Antibody variants against UPF0235 protein B7Y04_06115

An arginine stands on a strand of the bacterial UPF0235 protein B7Y04_06115, in a site rich in lysines. This protein is our target, and our binder is an antibody Fv. Every structure and binding effect we discuss is inferred by computation, and none has been measured.

The target sequence is: MPEWYRQNGNCITLTLHVQPGAKKTAVAGLHGEALKIRLAAPPVEGRANEALLRFIADTFKVPLRNVELKQGEQSRHKRVEIHGSQFNPDSLLD

Our starting antibody is: VH: QITLKESGPTLVKPTQTLTLTCTFSGNSVSISVVSFSWIRQPPGKALEWLASIDLNDKKYYNPSLKSRLTVTKDTSKNQVVLTMTNMDPVDTATYYCARLTFSNRQYWGQGTLVTVSS VL: DIQMTQSPSSLSTSVGDRVTITCRASQDIDDDLAWYQQKPGKAPKLLIYDATFLQSGVASRFSGSGSGTDFTFTISSLQPEDVATYFCQQRDDSSVTFGQGTKLEIK

Co-folded model of the target and the binder:
């Protein structure tokens, strides 16, 4: 029941707070009810979003095509859907 | 839950090298995937960051002290080790090991006072 | 490297008073700022993270505001147990910087 993700069947939905321009891509805890992610990508709209989706795909062990940005193309607050992952999201904050 | 505990000498002579060990214990979390920081606090003064080691063993040092500092992980012992060379009385402080990587969840050891004097 | 300037360095006030402490960063740090409480002989305790969010288990009289370079920490109504040193902390990817601290006492 964490606020930053929801799972409905084969779909995991993440609520994210994303900070581009970092030296290293990593999960950085929470930002309120969102999962905080620092991205090693320039704060240029298309590049940051592309880097985020690749990081999520790698982390959740799915092909990039299974990761979809649903909200927040031009915002630090984003919603991302992941299809077909068996990864446990709780482990990201261990 | 995560527990951090500092250990090492409490008295060091000037010019000697200080070695401090932070022992990590946690539920299912391996030390190899956890980032750590060393911080010190002289009596009555501000906290000063010394060094960090991240989950990929990349090391970061306070630029003003970096020539004197080395931080390493020993995964077989669940330990993070700080070495600081050429100790001086101004280095007298409580030394903390901490996990500060998550904005909303931070763990501190209880600290160990190190006194540098003849 | 980022410098954090905290003011005041000490503050003496009465139970029930509103307390305000400020931190200024030498460059834009967005909202990567935490506020801590530290009592003598103890490790710091996290109160506020990412400038504005109250840490779980922390009393609601504590709050934080600001972004960029100017940050404010507030105790809405001072309690006796709030006597402590308070400080801000900035965290980059690779480094950590602390404010000098504010010693808070009751008259």
């Amino acid at each position: 029941m964490p606020e930053w993700y929801r799972q409905n069947g084969n779909c995991i939905t993440l609520t994210l707070h994303v900070q581009p321009g970092a030296k290293k891509t990593a999960v950085a805890g929470l930002h309120g009810e969102a999962l905080k992610i620092r991205l090693a990508a320039p704060p240029v709209e298309g590049r940051a979003n592309e880097a985020l989706l690749r990081f999520i795909a790698d982390t959740f062990k799915v092909p990039l095509r299974n990761v979809e940005l649903k909200q927040g193309e031009q915002s630090r607050h984003k919603r991302v859907e992941i299809h077909g992952s068996q990864f446990n999201p709780d482990s990201l904050l261990d | 839950q995560i527990t951090l505990k500092e250990s090492g000498p409490t008295l060091v002579k000037p010019t000697q090298t200080l070695t401090l060990t932070c022992t990590f214990s946690g539920n299912s979390v391996s030390i190899s995937v956890v980032s750590f920081s060393w911080i010190r606090q002289p009596p009555g003064k501000a906290l000063e960051w010394l060094a960090s080691i991240d989950l990929n063993d990349k090391k970061y040092y306070n630029p003003s002290l970096k020539s004197r500092l080395t931080v390493t992980k020993d995964t077989s012992k669940n330990q993070v080790v700080l070495t600081m060379t050429n100790m001086d009385p101004v280095d007298t402080a409580t030394y903390y090991c901490a996990r500060l990587t998550f904005s909303n969840r931070q763990y501190w050891g209880q600290g160990t006072l190190v006194t540098v004097s003849s | 490297d980022i410098q954090m300037t905290q003011s005041p360095s000490s503050l003496s006030t009465s139970v029930g008073d509103r307390v305000t402490i400020t931190c200024r960063a030498s460059q834009d740090i967005d909202d990567d700022l935490a506020w801590y409480q530290q009592k003598p002989g103890k490790a710091p305790k996290l109160l506020i993270y990412d400038a504005t969010f109250l840490q779980s288990g922390v009393a609601s009289r504590f709050s934080g505001s600001g972004s960029g370079t100017d940050f404010t920490f507030t105790i809405s109504s001072l309690q006796p147990e709030d006597v402590a040193t308070y400080f801000c902390q900035q965290r980059d990817d690779s480094s950590v910087t602390f404010g000098q601290g504010t010693k808070l006492e009751i008259k």

Numbering runs sequentially along each chain. Antibody residues carry a VH or VL label, and unlabelled residues belong to the target. At the start, CDR-H3 lies along the strand from Val27 to Leu30, while VL aspartates meet Lys36, Arg38 and Arg76. Each candidate is made from the best design so far and compared with it.

We begin with VH Asp54Ser/Leu55Tyr in CDR-H2, which ranks about the same. The serine gives up a salt bridge to Lys24, while the tyrosine rests against that lysine, which the leucine only grazed. Loss and gain may cancel, and we keep the starting design.

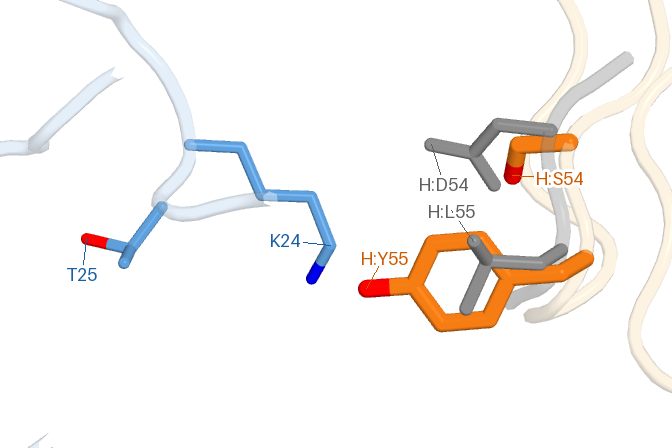
VH Asp54Ser/Leu55Tyr beside Lys24 and Thr25, with old side chains gray, new ones orange and target residues blue. These views use one predicted model apiece and draw its polar contacts as dashes; the text follows the consensus of the predictions, so the two can differ.

VH Asn104Val with VL Asp93Lys ranks far worse. The CDR-H3 asparagine hydrogen-bonds to the Leu30 backbone, and the CDR-L3 aspartate pairs with Arg38 and bonds to the backbone of Lys23 and Lys24. The variant cannot be placed reliably, so repulsion of the new lysine is only a plausible explanation.

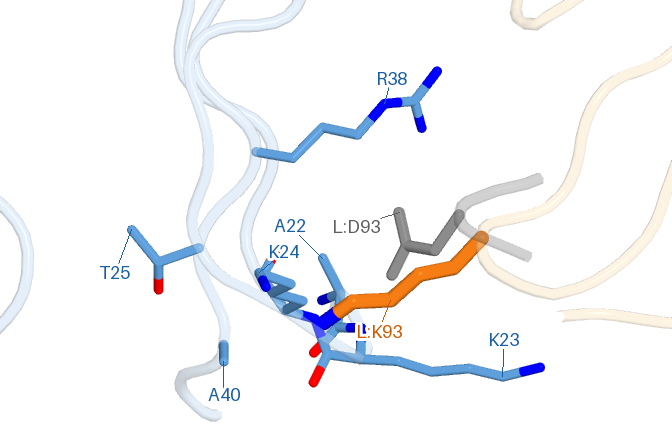
VL Asp93Lys laid onto the earlier pose, near Lys23, Lys24 and Arg38.

Next, VH Arg105Lys with VL Asp50Gly/Phe53Val is predicted to impair binding greatly. The CDR-H3 arginine bonds to the Leu93 backbone. In CDR-L2, the aspartate engages His31 and Lys36, and the phenylalanine covers His31 and Gly32. No dependable structure emerges, but glycine cannot supply that salt bridge, and valine offers less packing surface.

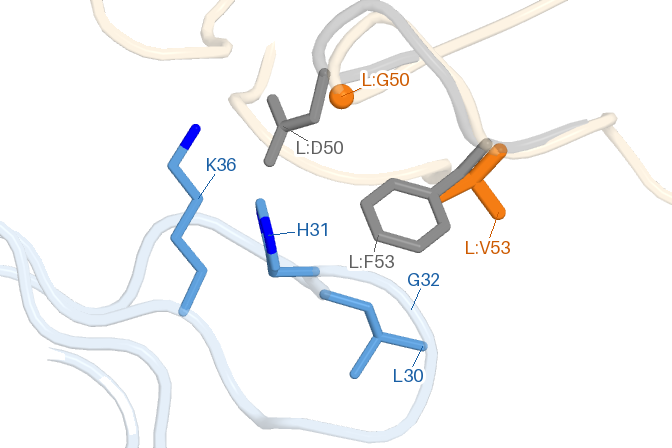
VL Asp50Gly/Phe53Val laid onto the earlier pose, near His31, Gly32 and Lys36.

VL Asp30His/Asp32Asn/Ser94Tyr ranks better, and we carry it forward. In CDR-L1, the histidine loses a salt bridge to Arg76, and the asparagine gives up those to Lys36 and Arg38 but hydrogen-bonds to Gln19 and Lys36. In CDR-L3, the tyrosine replaces a hydrogen bond to Lys23 with packing. VL Asp31 also gains a bond to His31. The new contacts may outweigh the lost charge pairs, though we cannot credit any single mutation.

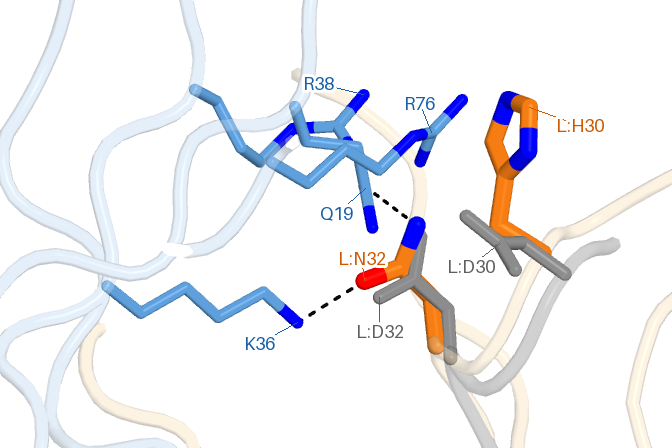
VL Asp30His/Asp32Asn with Gln19, Lys36, Arg38 and Arg76.

Now take VH Asn104Pro with VL His30Gly, which ranks far worse and yields no trustworthy pose. The histidine only brushes Gln19 and Arg76, whereas the asparagine bonds to the Leu30 backbone. Suspicion therefore falls on proline, which lacks a polar side chain and restricts the loop's shape.

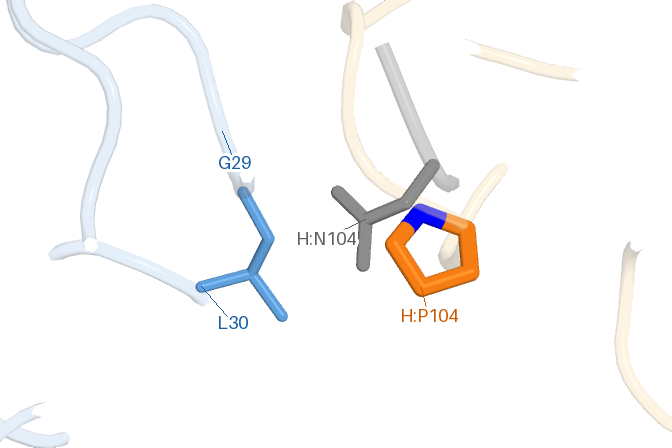
VH Asn104Pro beside Gly29 and Leu30.

For VH Ser103Tyr with VL Asp50Ser, the prediction is much weaker binding. The original CDR-H3 serine sits close against the strand, bonding to the backbone of Ala28 and Leu30. The new arrangement is uncertain, but tyrosine may be too bulky there, and the VL mutation removes the charge facing Lys36.

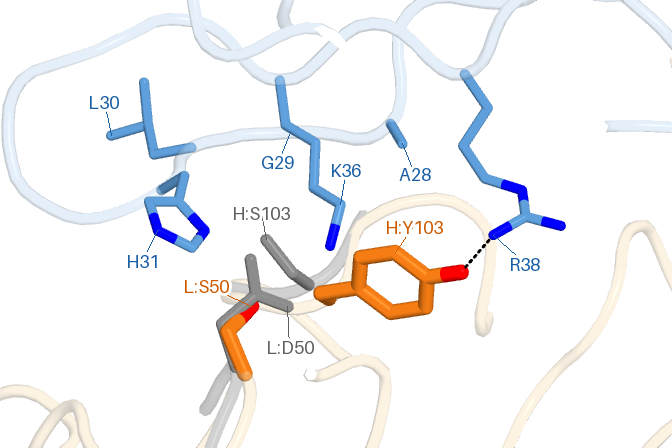
VH Ser103Tyr and VL Asp50Ser with Ala28, Leu30, His31 and Lys36.

VH Asn104Phe with VL Asp93Tyr ranks far worse, with no reliable placement. Aromatic rings replace the small polar groups that meet the Leu30 backbone and Arg38. Crowding or lost polar contacts at either position could be responsible.

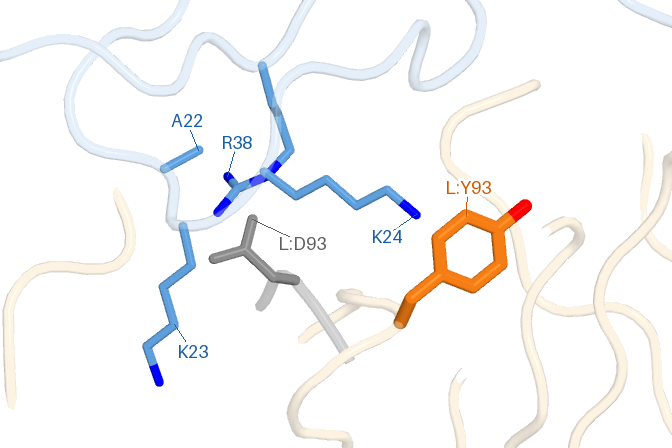
VL Asp93Tyr laid onto the earlier pose, near Ala22, Lys23, Lys24 and Arg38.

VH Asn104Asp with VL His30Asp is predicted to improve binding and becomes the best design so far. VH Asp104, shaped much like asparagine, keeps both the backbone bond and the packing at Leu30. VL Asp30 restores the starting salt bridge to Arg76, a plausible source of the gain, although the mutations are not tested separately. Meanwhile, VH Arg105 switches from hydrogen bonding to packing at Leu93.

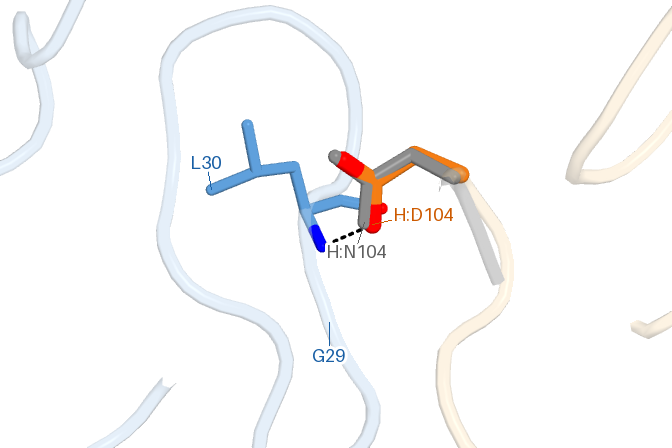
VH Asn104Asp beside Gly29 and Leu30.

With VL Asn32Trp/Tyr49Ile, the ranking falls sharply. The asparagine bonds to Gln19 and Lys36, while the framework tyrosine only skims Leu30 through Gly32. We have no reliable view of the new contacts, but tryptophan may fit poorly in that polar spot.

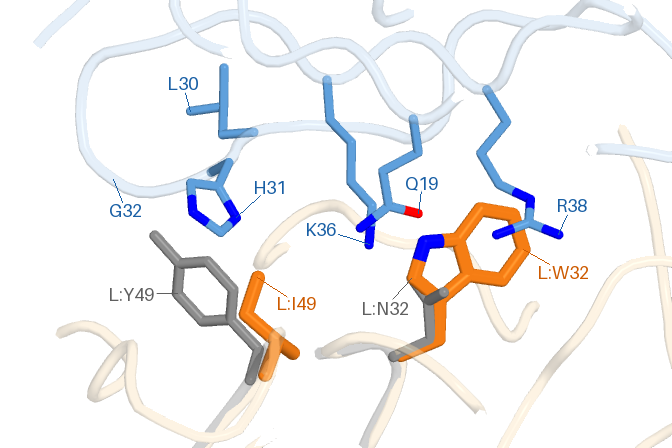
VL Asn32Trp/Tyr49Ile laid onto the earlier pose, near Gln19, Leu30, His31 and Lys36.

VH Lys58Asp/Thr101Gln ranks better, and both mutations stay. In CDR-H2, a lysine with no lasting contact becomes an aspartate paired with Lys24. In CDR-H3, the glutamine grazes Val27 and Ala28, little more than threonine does. Elsewhere, VL Asp92 gains a salt bridge to Arg38 and VL Tyr94 leaves Lys23. Better charge matching is a reasonable reading.

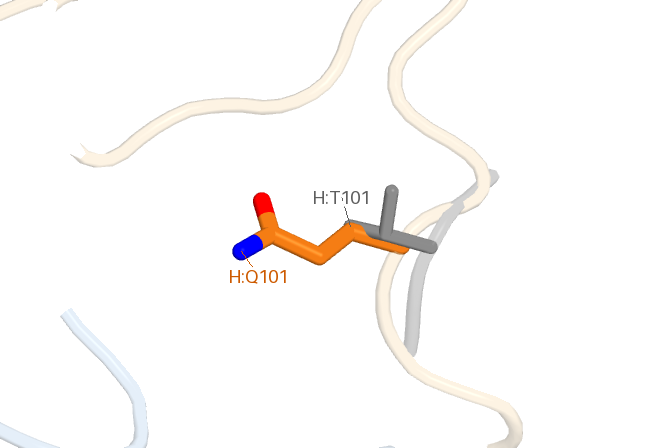
VH Thr101Gln, with no target residue near enough to draw.

VH Asp58Glu with VL Asp31Glu leaves predicted binding essentially unchanged, so we keep the aspartates. The longer VH acid still pairs with Lys24. The CDR-L1 glutamate trades a bond to Gln19 for contacts with His17, His31 and Arg76, while VL Asp92 loses Arg38. These exchanges seem to balance.

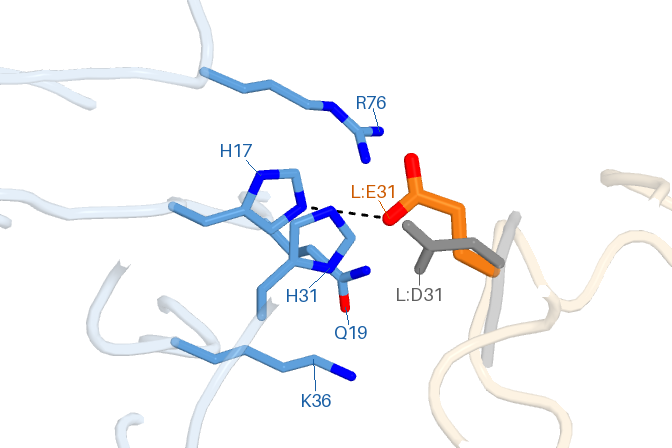
VL Asp31Glu among His17, Gln19, His31, Lys36 and Arg76.

Consider VL Asp31Ser/Phe53Glu, which ranks far worse. The bond to Gln19 and the ring's packing against His31 and Gly32 disappear, and neither replacement finds a steady partner. The antibody shifts, VH Ser103 loses its side-chain bonds to the strand, and VL Asp92 parts from Arg38. One or both original residues may help hold the whole interface in position.

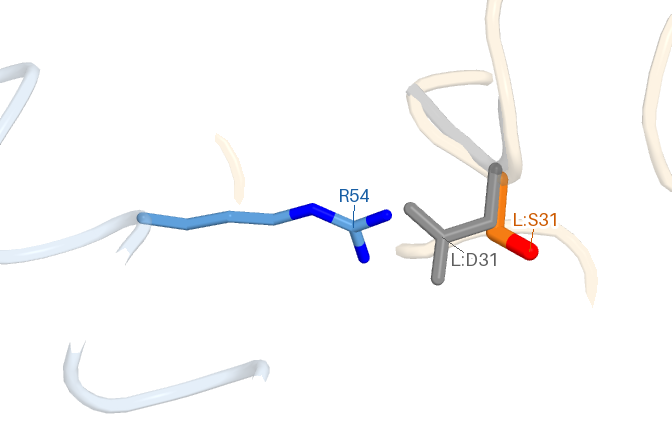
VL Asp31Ser with the target's Arg54, the old binder laid onto the new pose.

VH Gln101Thr/Asp104Pro is predicted to impair binding severely. Threonine loses only glancing contacts, while proline still touches Leu30 but makes no bond to its backbone. VH Phe102 also loses Val27 and Gly29, and VH Ser103 loses its main-chain bond to Ala28. Since earlier designs accommodate this threonine, proline is the likelier cause.

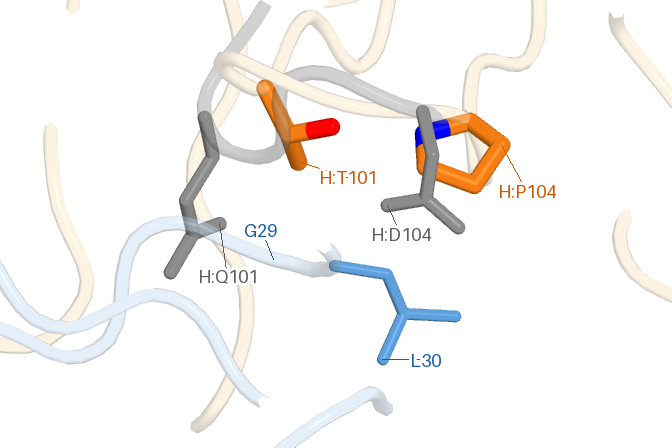
VH Gln101Thr/Asp104Pro with Gly29 and Leu30.

VH Gln101Gly/Gln106Asn with VL Tyr94Phe ranks far worse and has no dependable pose. These CDR-H3 and CDR-L3 residues touch the target lightly at most, so contacts do not explain the result. Glycine might loosen CDR-H3.

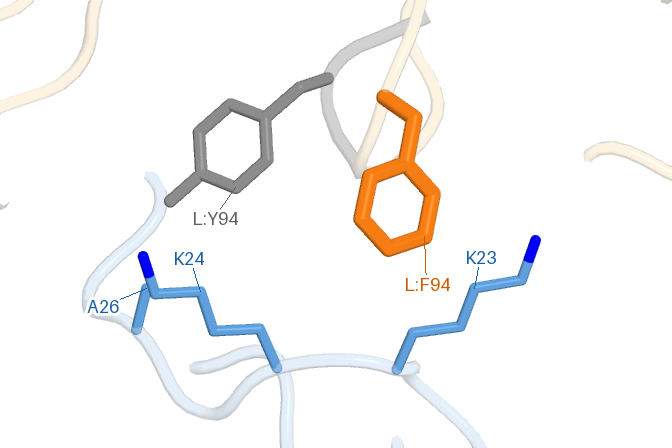
VL Tyr94Phe near Lys23, Lys24 and Ala26.

VH Val29Leu with VL Arg91Gly ranks worse. The CDR-H1 valine rests against the target's Asp94 and the CDR-L3 arginine grazes Ala28, but neither replacement keeps contact. The VH Ser103 side chain trades the strand backbone for Lys36, and VL Asp31 loses Gln19, although VL Tyr94 regains Lys23. Part of the cost may thus be indirect.

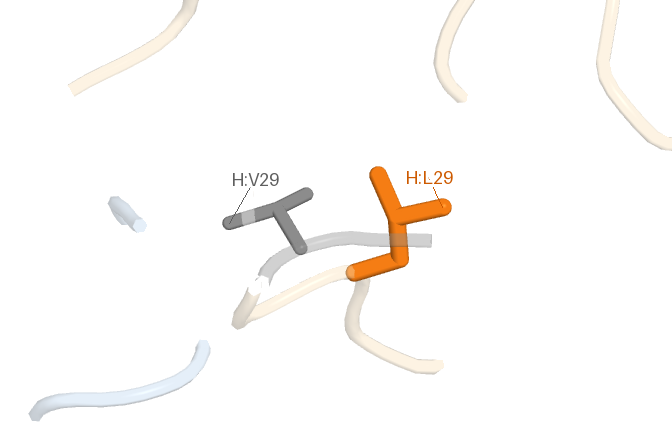
VH Val29Leu, the old binder laid onto the new pose, with no target residue near enough to draw.

The best design overall carries VH Lys58Asp/Thr101Gln/Asn104Asp and VL Asp32Asn/Ser94Tyr. It ranks far better than the start, and its interface is predicted with confidence.

Its sequence is: VH: QITLKESGPTLVKPTQTLTLTCTFSGNSVSISVVSFSWIRQPPGKALEWLASIDLNDDKYYNPSLKSRLTVTKDTSKNQVVLTMTNMDPVDTATYYCARLQFSDRQYWGQGTLVTVSS VL: DIQMTQSPSSLSTSVGDRVTITCRASQDIDDNLAWYQQKPGKAPKLLIYDATFLQSGVASRFSGSGSGTDFTFTISSLQPEDVATYFCQQRDDYSVTFGQGTKLEIK

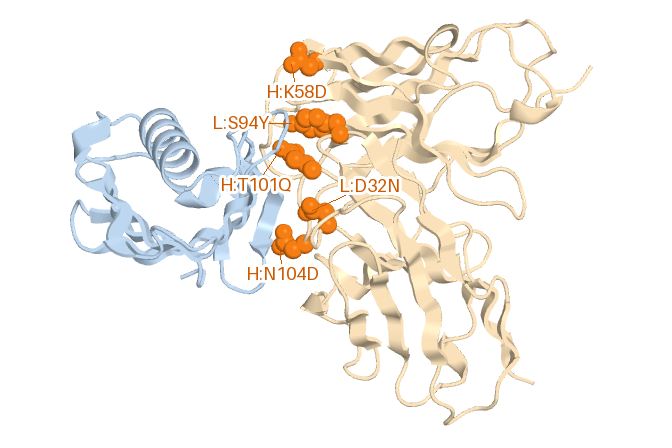
The final complex, target pale blue and antibody pale orange, with side chains that differ from the start as orange spheres.

So what does this target want? The predictions favor a CDR-H3 fitted closely to the strand. VH Phe102, never varied here, supplies a ring against Val27 through Gly29 and Leu93. Small VH Ser103 bonds to the backbone, and aspartate or asparagine at VH 104 meets Leu30. Beside them, the aromatic VL Phe53 covers His31 and Gly32.

Around that core, the predictions favor acids facing the basic residues: VH 54 and 58 at Lys24, VL 30 at Arg76, VL 50 at Lys36, and VL 92 and 93 at Arg38. Not every salt bridge is needed, since neutral asparagine serves at VL 32. They disfavor proline or hydrophobic residues at VH 104, large rings at VH 103, VL 32 and VL 93, a positive charge at VL 93, and removal of the CDR-L2 acid or ring. Because every candidate combines mutations, each of these single-position preferences remains an inference.